# Side-chain choices in a minibinder for an LppP/LprE lipoprotein

The target is an LppP/LprE family lipoprotein from Mycobacteriaceae, or possibly one domain of it. Its binding site combines a helical region with several strands and adjoining loops.

Target sequence: MNRWFAATTAAALTGLSVIASPAAAAQNCGGPDEPAAIRFAFAQLPFEPLTGAKWDPTPVASNYDPCATLSTILVTVEGATGSSPVQALMFHHGEFVGTGTAKAHGFTSLDADASSDDTVVLTYKTPDESTVRYRWHDDRVVMLDPAPSAE

Starting minibinder, 93 residues: MIRVLEEREYEDDRYRLILRIKRNEESGNRAAQLAIHPRSPGSSEWSIPIALQVYIGKDGELTGQPEALLPEQQKALDSHPEVAEDILRLAGR

This is the structural model for those sequences.
């Protein structure tokens, strides 16, 4: 337990990537594609094997962009209903930097129209409706509005 | 059904850490979850959390550590070496 290891990422190899065009590479800004970003984030999520519930790799919503200063992918568990927990995975230039809240919340949605390059806007409807703006500031994500009341 | 058995909080000017020991009451499996909230020095605002989790086996052994820690995770753990000690102590119960 006392040995939390730092290790190099193994995702840098794209040996058979001769299909990638120069324009596609510029559009991804050197970051991972959405499925790879999700797989990395899932390795960090606390719920997965303890509950027996698996995170569903199919996003509920996403504005993921490895070129964006801040973007998000909303995920839920396999077999989800409308009330199932939703977690927001946050990315800075395609690198996973944390979740919107420590606990996943039901009825979480992405307001893509209100979101921008450095700001993700989420709406939480449990217990009361609240909107939280997440912004990349300096070297981390901050909440510009109060966190959802149920944590 | 997941029950929180223990909760501890650690804080300095850069990090607020919340340790939770959890049990799945159906399987008996346990885990230690650490929520890490950084902030800039002098700020009153904590960042969104970066969580770590390890699983606690029947004999208290810990498994499932991530392959690599994010830089903020590593810095937070270095600043609070008592967290690992607490996890080991609580896992042995």
């Amino acid at each position: 337990m006392n040995r939390w290891f730092a290790a190099t990422t193994a995702a840098a190899l794209t040996g058979l990537s001769v299909i990638a065009s120069p324009a596609a590479a510029a559009q991804n800004c050197g970051g991972p594609d959405e499925p790879a970003a999700i797989r990395f984030a899932f390795a960090q999520l606390p719920f997965e094997p303890l509950t027996g519930a698996k995170w569903d790799p199919t996003p509920v919503a996403s504005n993921y962009d490895p070129c964006a200063t801040l973007s998000t992918i909303l995920v839920t568990v396999e077999g989800a209903t409308g009330s199932s927990p939703v977690q927001a995975l946050m990315f800075h230039h395609g690198e996973f930097v944390g979740t919107g809240t420590a606990k996943a919340h039901g009825f979480t949605s992405l307001d893509a129209d209100a979101s921008s390059d450095d700001t993700v806007v989420l709406t939480y409807k449990t217990p009361d409706e609240s909107t939280v703006r997440y912004r990349w500031h300096d070297d981390r994500v901050v909440m510009l509005d109060p966190a959802p009341s149920a944590e | 059904m997941i029950r929180v058995l223990e909760e501890r909080e650690y804080e300095d000017d850069r990090y607020r850490l919340i340790l939770r020991i959890k049990r799945n009451e159906e399987s008996g499996n346990r885990a230690a979850q650490l929520a890490i909230h950084p902030r800039s020095p002098g700020s009153s605002e904590w960042s969104i959390p970066i969580a770590l989790q390890v699983y606690i086996g029947k004999d208290g052994e810990l498994t499932g550590q991530p392959e690599a820690l994010l830089p903020e995770q590593q810095k937070a753990l270095d600043s609070h070496p008592e967290v690992a000690e607490d996890i080991l102590r609580l896992a042995g119960r």

All structures and binding effects described here are computed rather than measured. Each mutant is compared with its parent, the best design up to that point.

## Mutant 1: K22L

What happens when leucine replaces a lysine in the binder's second strand?

Result: K22L has a positive predicted effect, and this mutant becomes the parent. Both side chains only graze target L50. Elsewhere, binder Q33 gains packing and a hydrogen bond with target A102, while contacts with target W4 are lost. Leucine may suit a nonpolar neighbour better, though the local contacts reveal little.

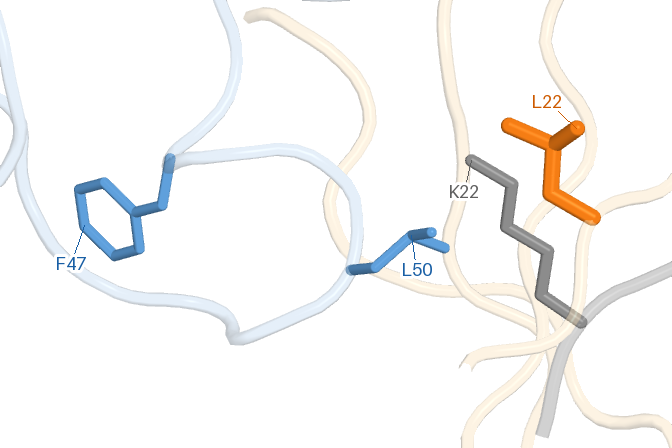
K22L near target F47 and L50, with the old side chain gray, the new one orange and target residues blue. The close-ups each come from a single predicted structure, whose polar contacts are dashed; the description keeps to bonds found in a majority of the models.

## Mutant 2: I48S and E67V

How does the binder respond to serine and valine at these loop positions?

Result: The predicted effect of I48S with E67V is strongly negative, so the parent stays. Binder I48 rests against target M90, G98, Y134 and V141, whereas binder E67 merely brushes target A11. The mutant cannot be placed reliably on the target. Lost hydrophobic packing at position 48 is a plausible cause, but the mutations are not separated.

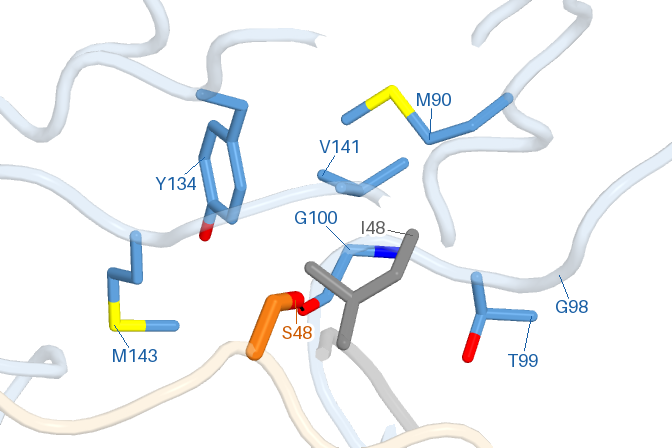
I48S among target residues including M90, Y134 and V141.

## Mutant 3: P38K

What does exchanging proline for lysine do in the binder's third strand?

Result: P38K is carried forward with a positive predicted effect. Lysine keeps proline's packing against target R140 and adds a hydrogen bond to the backbone of target D139. Binder S40, S43 and E45 gain hydrogen bonds to R140, although binder Q33 releases target A102 and binder S47 loses its bond to target V141. The new polar network probably outweighs these losses.

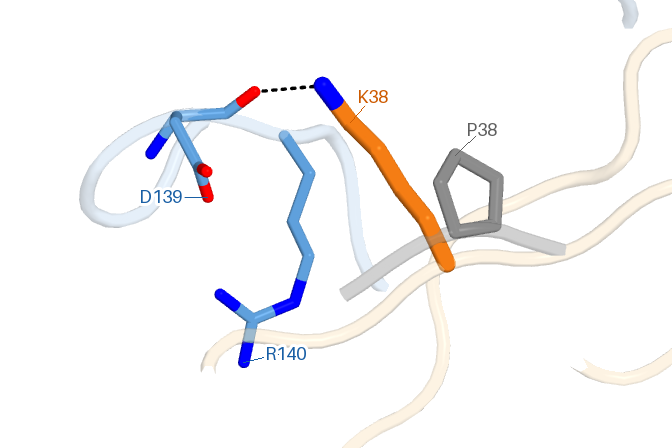
P38K beside target D139 and R140.

## Mutant 4: S43E

How does a negative charge fare at binder loop position 43?

Result: S43E is predicted to be about neutral and is not kept. A salt bridge to target R140 replaces serine's hydrogen bond. However, glutamate lies near the like-charged target D138, and binder S40 loses its bond to R140, so gains and costs may cancel.

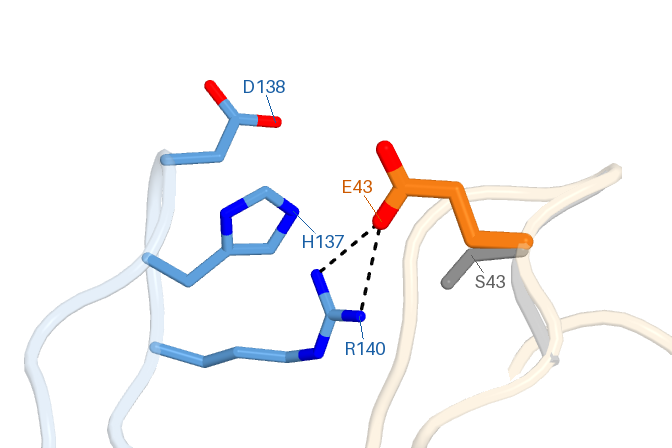
S43E with target H137, D138 and R140.

## Mutant 5: I48T

What if binder I48 becomes threonine, also branched but smaller and polar?

Result: I48T has a strongly negative predicted effect and is dropped. The backbone hydrogen bond with target V141 survives, and threonine adds a bond to the backbone of target T99. Its packing, however, moves from target M90, G98 and T99 toward V142 and M143. Even a new salt bridge from binder E45 to target R140 seems unable to make up for isoleucine's hydrophobic fit.

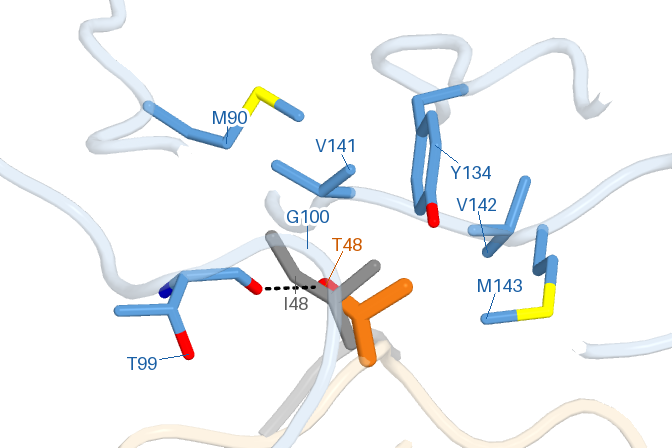
I48T with target M90, T99, Y134 and V141 to M143.

## Mutant 6: N24D and E67S

What follows from adding a charge to the binder's second strand and removing one from a loop?

Result: For N24D with E67S, the predicted effect is strongly negative, and neither is kept. In the parent, N24 lies against target L50, while binder E67 has no stable partner. No dependable bound arrangement emerges for the mutant. A charge beside leucine could be costly, but either mutation may contribute.

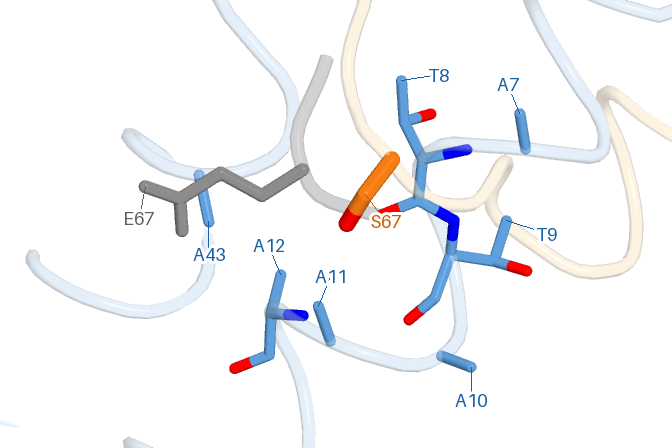
E67S, overlaid on the parent's pose, near target A7 to A12 and A43.

## Mutant 7: Y55G

Does removing a tyrosine side chain from the binder's fourth strand matter?

Result: Y55G leaves predicted binding about unchanged, and the parent stays. Tyrosine's hydrogen bond to the backbone of target F47 disappears, as does the bond from binder S43 to target R140. Glycine makes no lasting contact, suggesting that tyrosine contributes little overall.

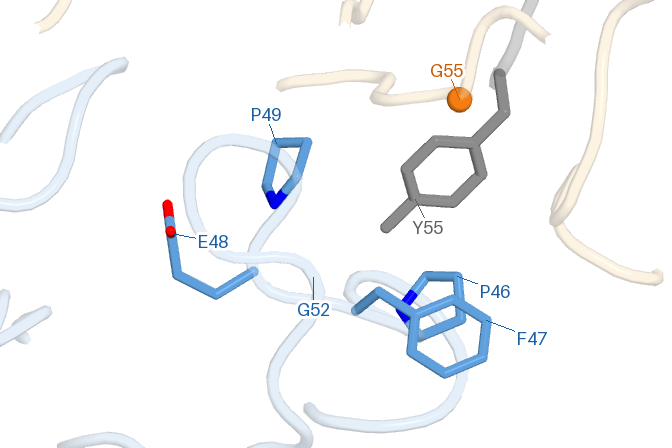
Y55G near target P46, F47 and P49.

## Mutant 8: I48R and A84F

How do larger side chains fare in the binder's loop and second helix?

Result: Together, I48R and A84F have a strongly negative predicted effect and are discarded. The mutant's placement on the target is uncertain. Binder A84 has no regular target contact in the parent, so the likelier cause is a long, charged arginine at the hydrophobic patch around target M90 and Y134. The pair cannot establish this.

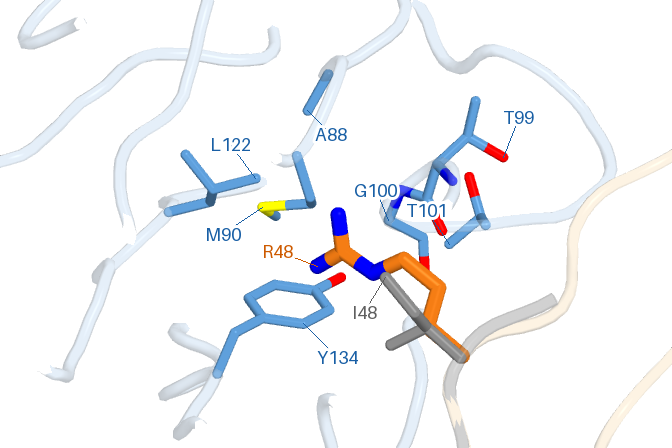
I48R, overlaid on the parent's pose, among target M90, T99, L122 and Y134.

## Mutant 9: A84Y

What does an aromatic residue at binder position 84 do alone?

Result: The predicted effect of A84Y is roughly neutral, so alanine stays. Neither residue consistently reaches the target, and binder Q53 loses contact with target P46 without evident cost. This tolerance supports suspicion of I48R in the previous mutant.

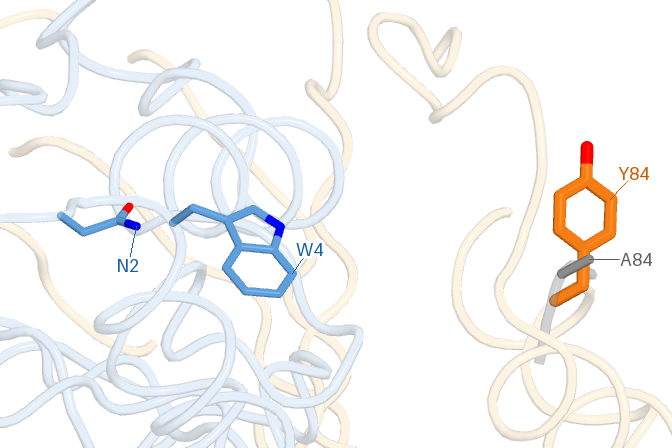
A84Y with target N2 and W4.

## Mutant 10: Y55E

What if binder Y55 becomes glutamate?

Result: With Y55E the predicted effect is positive, giving a new parent. Glutamate packs against target F47 instead of hydrogen bonding to its backbone. Since glycine is neutral here, the gain seems to require more than removing the ring, but the contacts do not explain it.

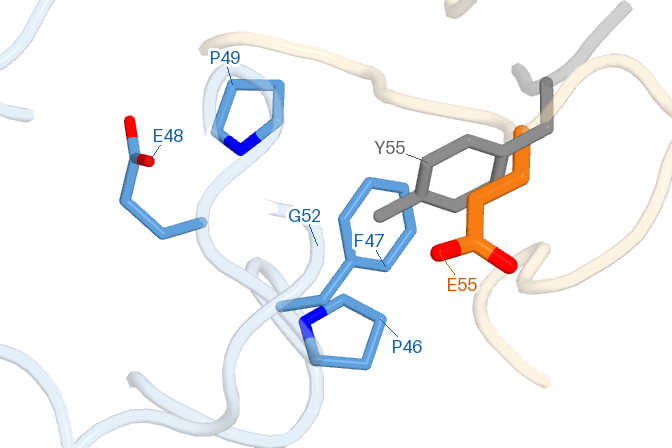
Y55E near target P46, F47 and P49.

## Mutant 11: I48T and A84W

How does threonine at binder position 48 fare alongside tryptophan in the second helix?

Result: A strongly negative predicted effect rules out I48T with A84W. Threonine again bonds to the backbone of target T99 while giving up packing against target M90, G98 and T99. Tryptophan finds no stable partner, and new salt bridges to target D139 and R140 do not compensate. The resemblance to I48T alone points to threonine.

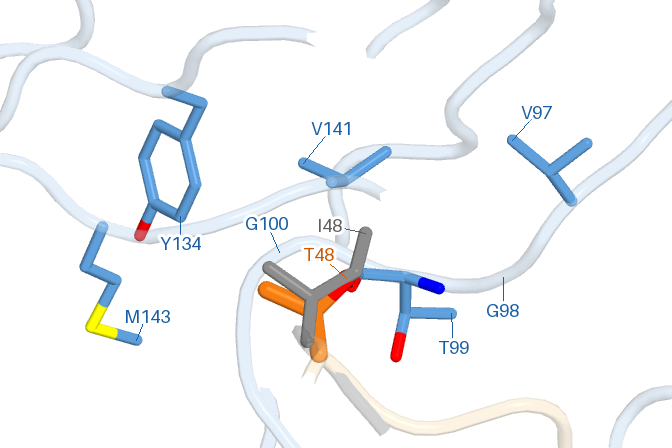
I48T beside target G98, T99, Y134, V141 and M143.

## Mutant 12: A51F

What happens when an alanine in the binder's fourth strand grows into phenylalanine?

Result: A51F has a negative predicted effect, and the parent stays. Alanine only skims target Q44 and L45, whereas phenylalanine presses against target P46 and A102. The binder shifts, and its Q73 bonds to target Q44. Binder P49 loses packing with target T101 and A102, and binder Q53 with target P49, so accommodating the ring may cost more than it returns here.

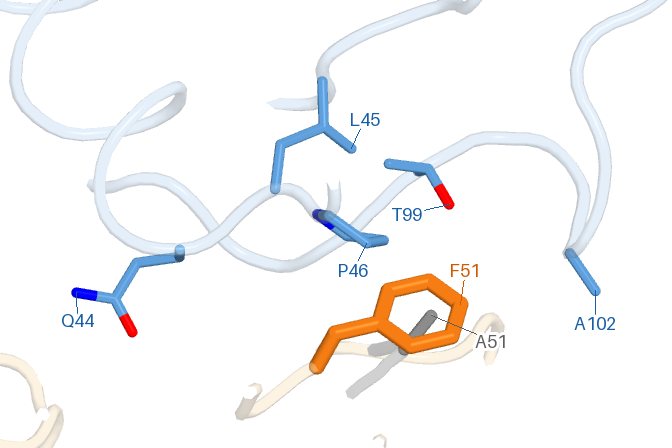
A51F with target Q44, L45, P46 and A102.

## Mutant 13: S43E

What does S43E do in a parent carrying Y55E?

Result: S43E again has a roughly neutral predicted effect and is left out. Attraction to target R140 is plausibly offset by repulsion from target D138 and loss of binder S40's hydrogen bond. Binder L22 also loses packing against target L50.

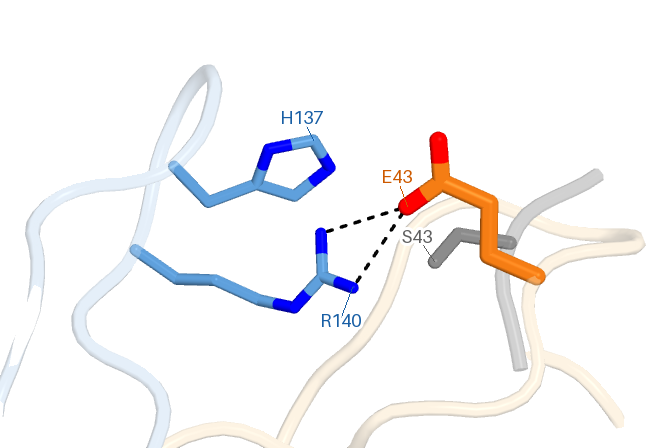
S43E beside target H137 and R140.

## Mutant 14: A35E and A51F

What if A51F is paired with glutamate in the binder's third strand?

Result: The predicted effect of A35E with A51F is strongly positive, and both enter the parent. Binder F51 lies against target A102, which position 35 only grazes before and after. As the binder shifts, its A31 meets target L50, its K38 forms a salt bridge with target D139, and its Q73 bonds to target Q44. Binder I50 and Q53 lose packing with target V97 and P49, respectively.

Unlike with A51F alone, binder P49 keeps its contacts, which may help. A35E evidently makes the difference when F51 is present, but its slight contact does not explain how, and it is untested alone.

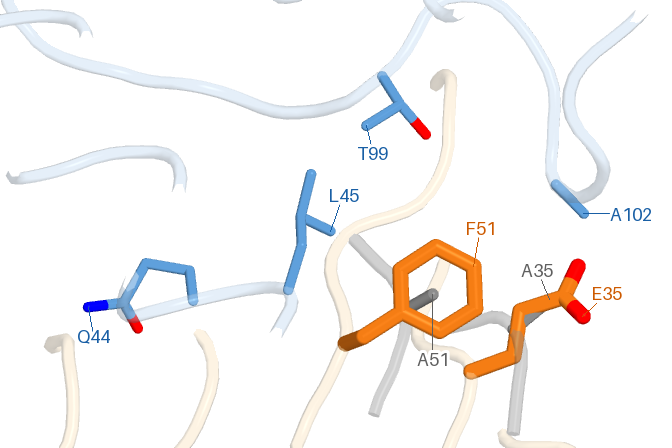
A35E and A51F near target Q44, L45, T99 and A102.

## Mutant 15: N24D and F51Y

How do aspartate at binder position 24 and a hydroxyl on the ring at 51 combine?

Result: N24D with F51Y is strongly negative in predicted effect and is not kept. Aspartate loses asparagine's packing and hydrogen bond with target L50, and binder A31 also leaves L50 as the binder shifts. Tyrosine adds contact with target L45 and a bond to the backbone of target A102. Both mutants containing N24D fare badly, which implicates it without isolating it.

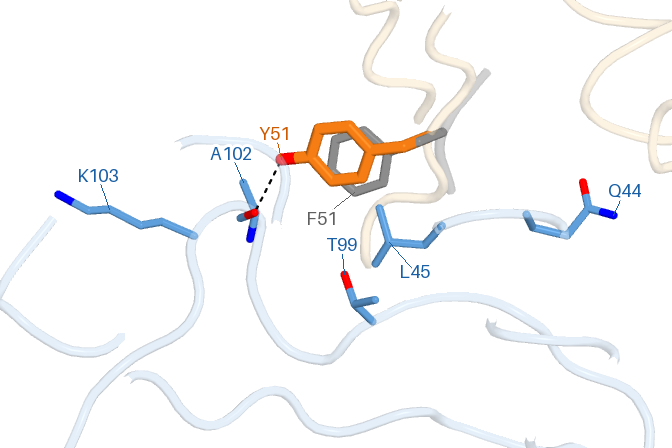
F51Y with target L45, A102 and K103.

## Mutant 16: P49S

What does serine do in place of the binder's loop proline at 49?

Result: The predicted effect of P49S is negative, so proline stays. The backbone hydrogen bond with target T99 persists, but packing against target T101 and A102 is lost. Proline's ring probably supplies both nonpolar surface and loop rigidity.

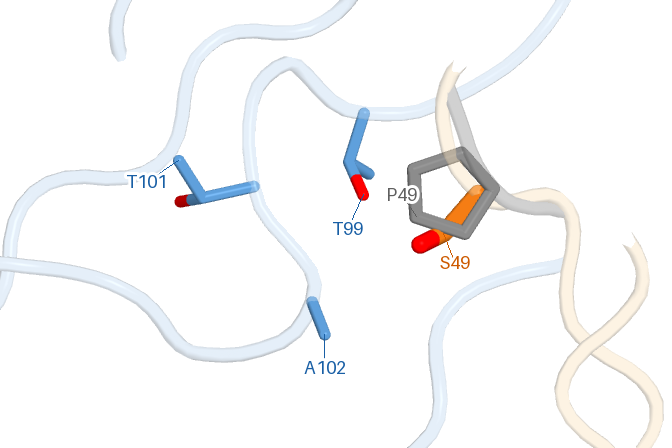
P49S beside target T99, T101 and A102.

## The best design

Mutant 14 ranks highest, carrying K22L, A35E, P38K, A51F and Y55E. Their combined predicted effect is strongly positive relative to the start, and the interface is modelled with confidence.

Final sequence: MIRVLEEREYEDDRYRLILRILRNEESGNRAAQLEIHKRSPGSSEWSIPIFLQVEIGKDGELTGQPEALLPEQQKALDSHPEVAEDILRLAGR

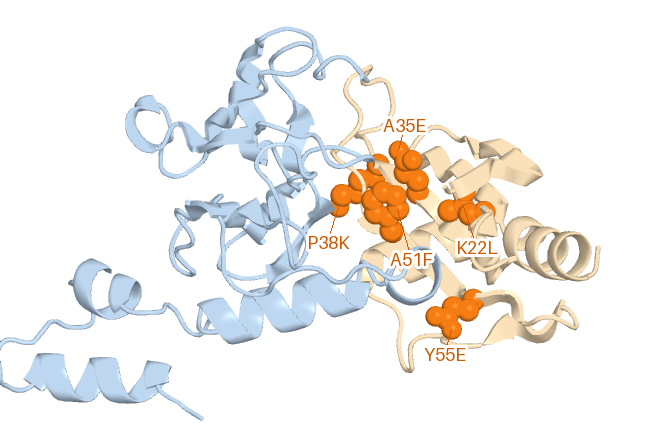
The final complex, with the target pale blue, the binder pale orange and side chains that differ from the start as orange spheres.

## What this target wants from a binder

The predictions favor a hydrophobic loop anchor. Binder I48 fits against target M90, Y134 and V141, and binder P49 covers target T101 and A102, while their backbones bond to target V141 and T99.

On one flank, they favor lysine at binder position 38, within a polar network around target D139 and R140. On the other, they favor uncharged binder residues, L22 and probably N24, against target L50. Glutamate is preferred at binder position 55, and phenylalanine at 51 is favored when accompanied by E35.

The predictions argue against polar or charged residues at binder position 48, serine at 49, F51 without E35 and, less certainly, aspartate at 24. Glutamate at 43 and tyrosine at 84 bring no expected gain.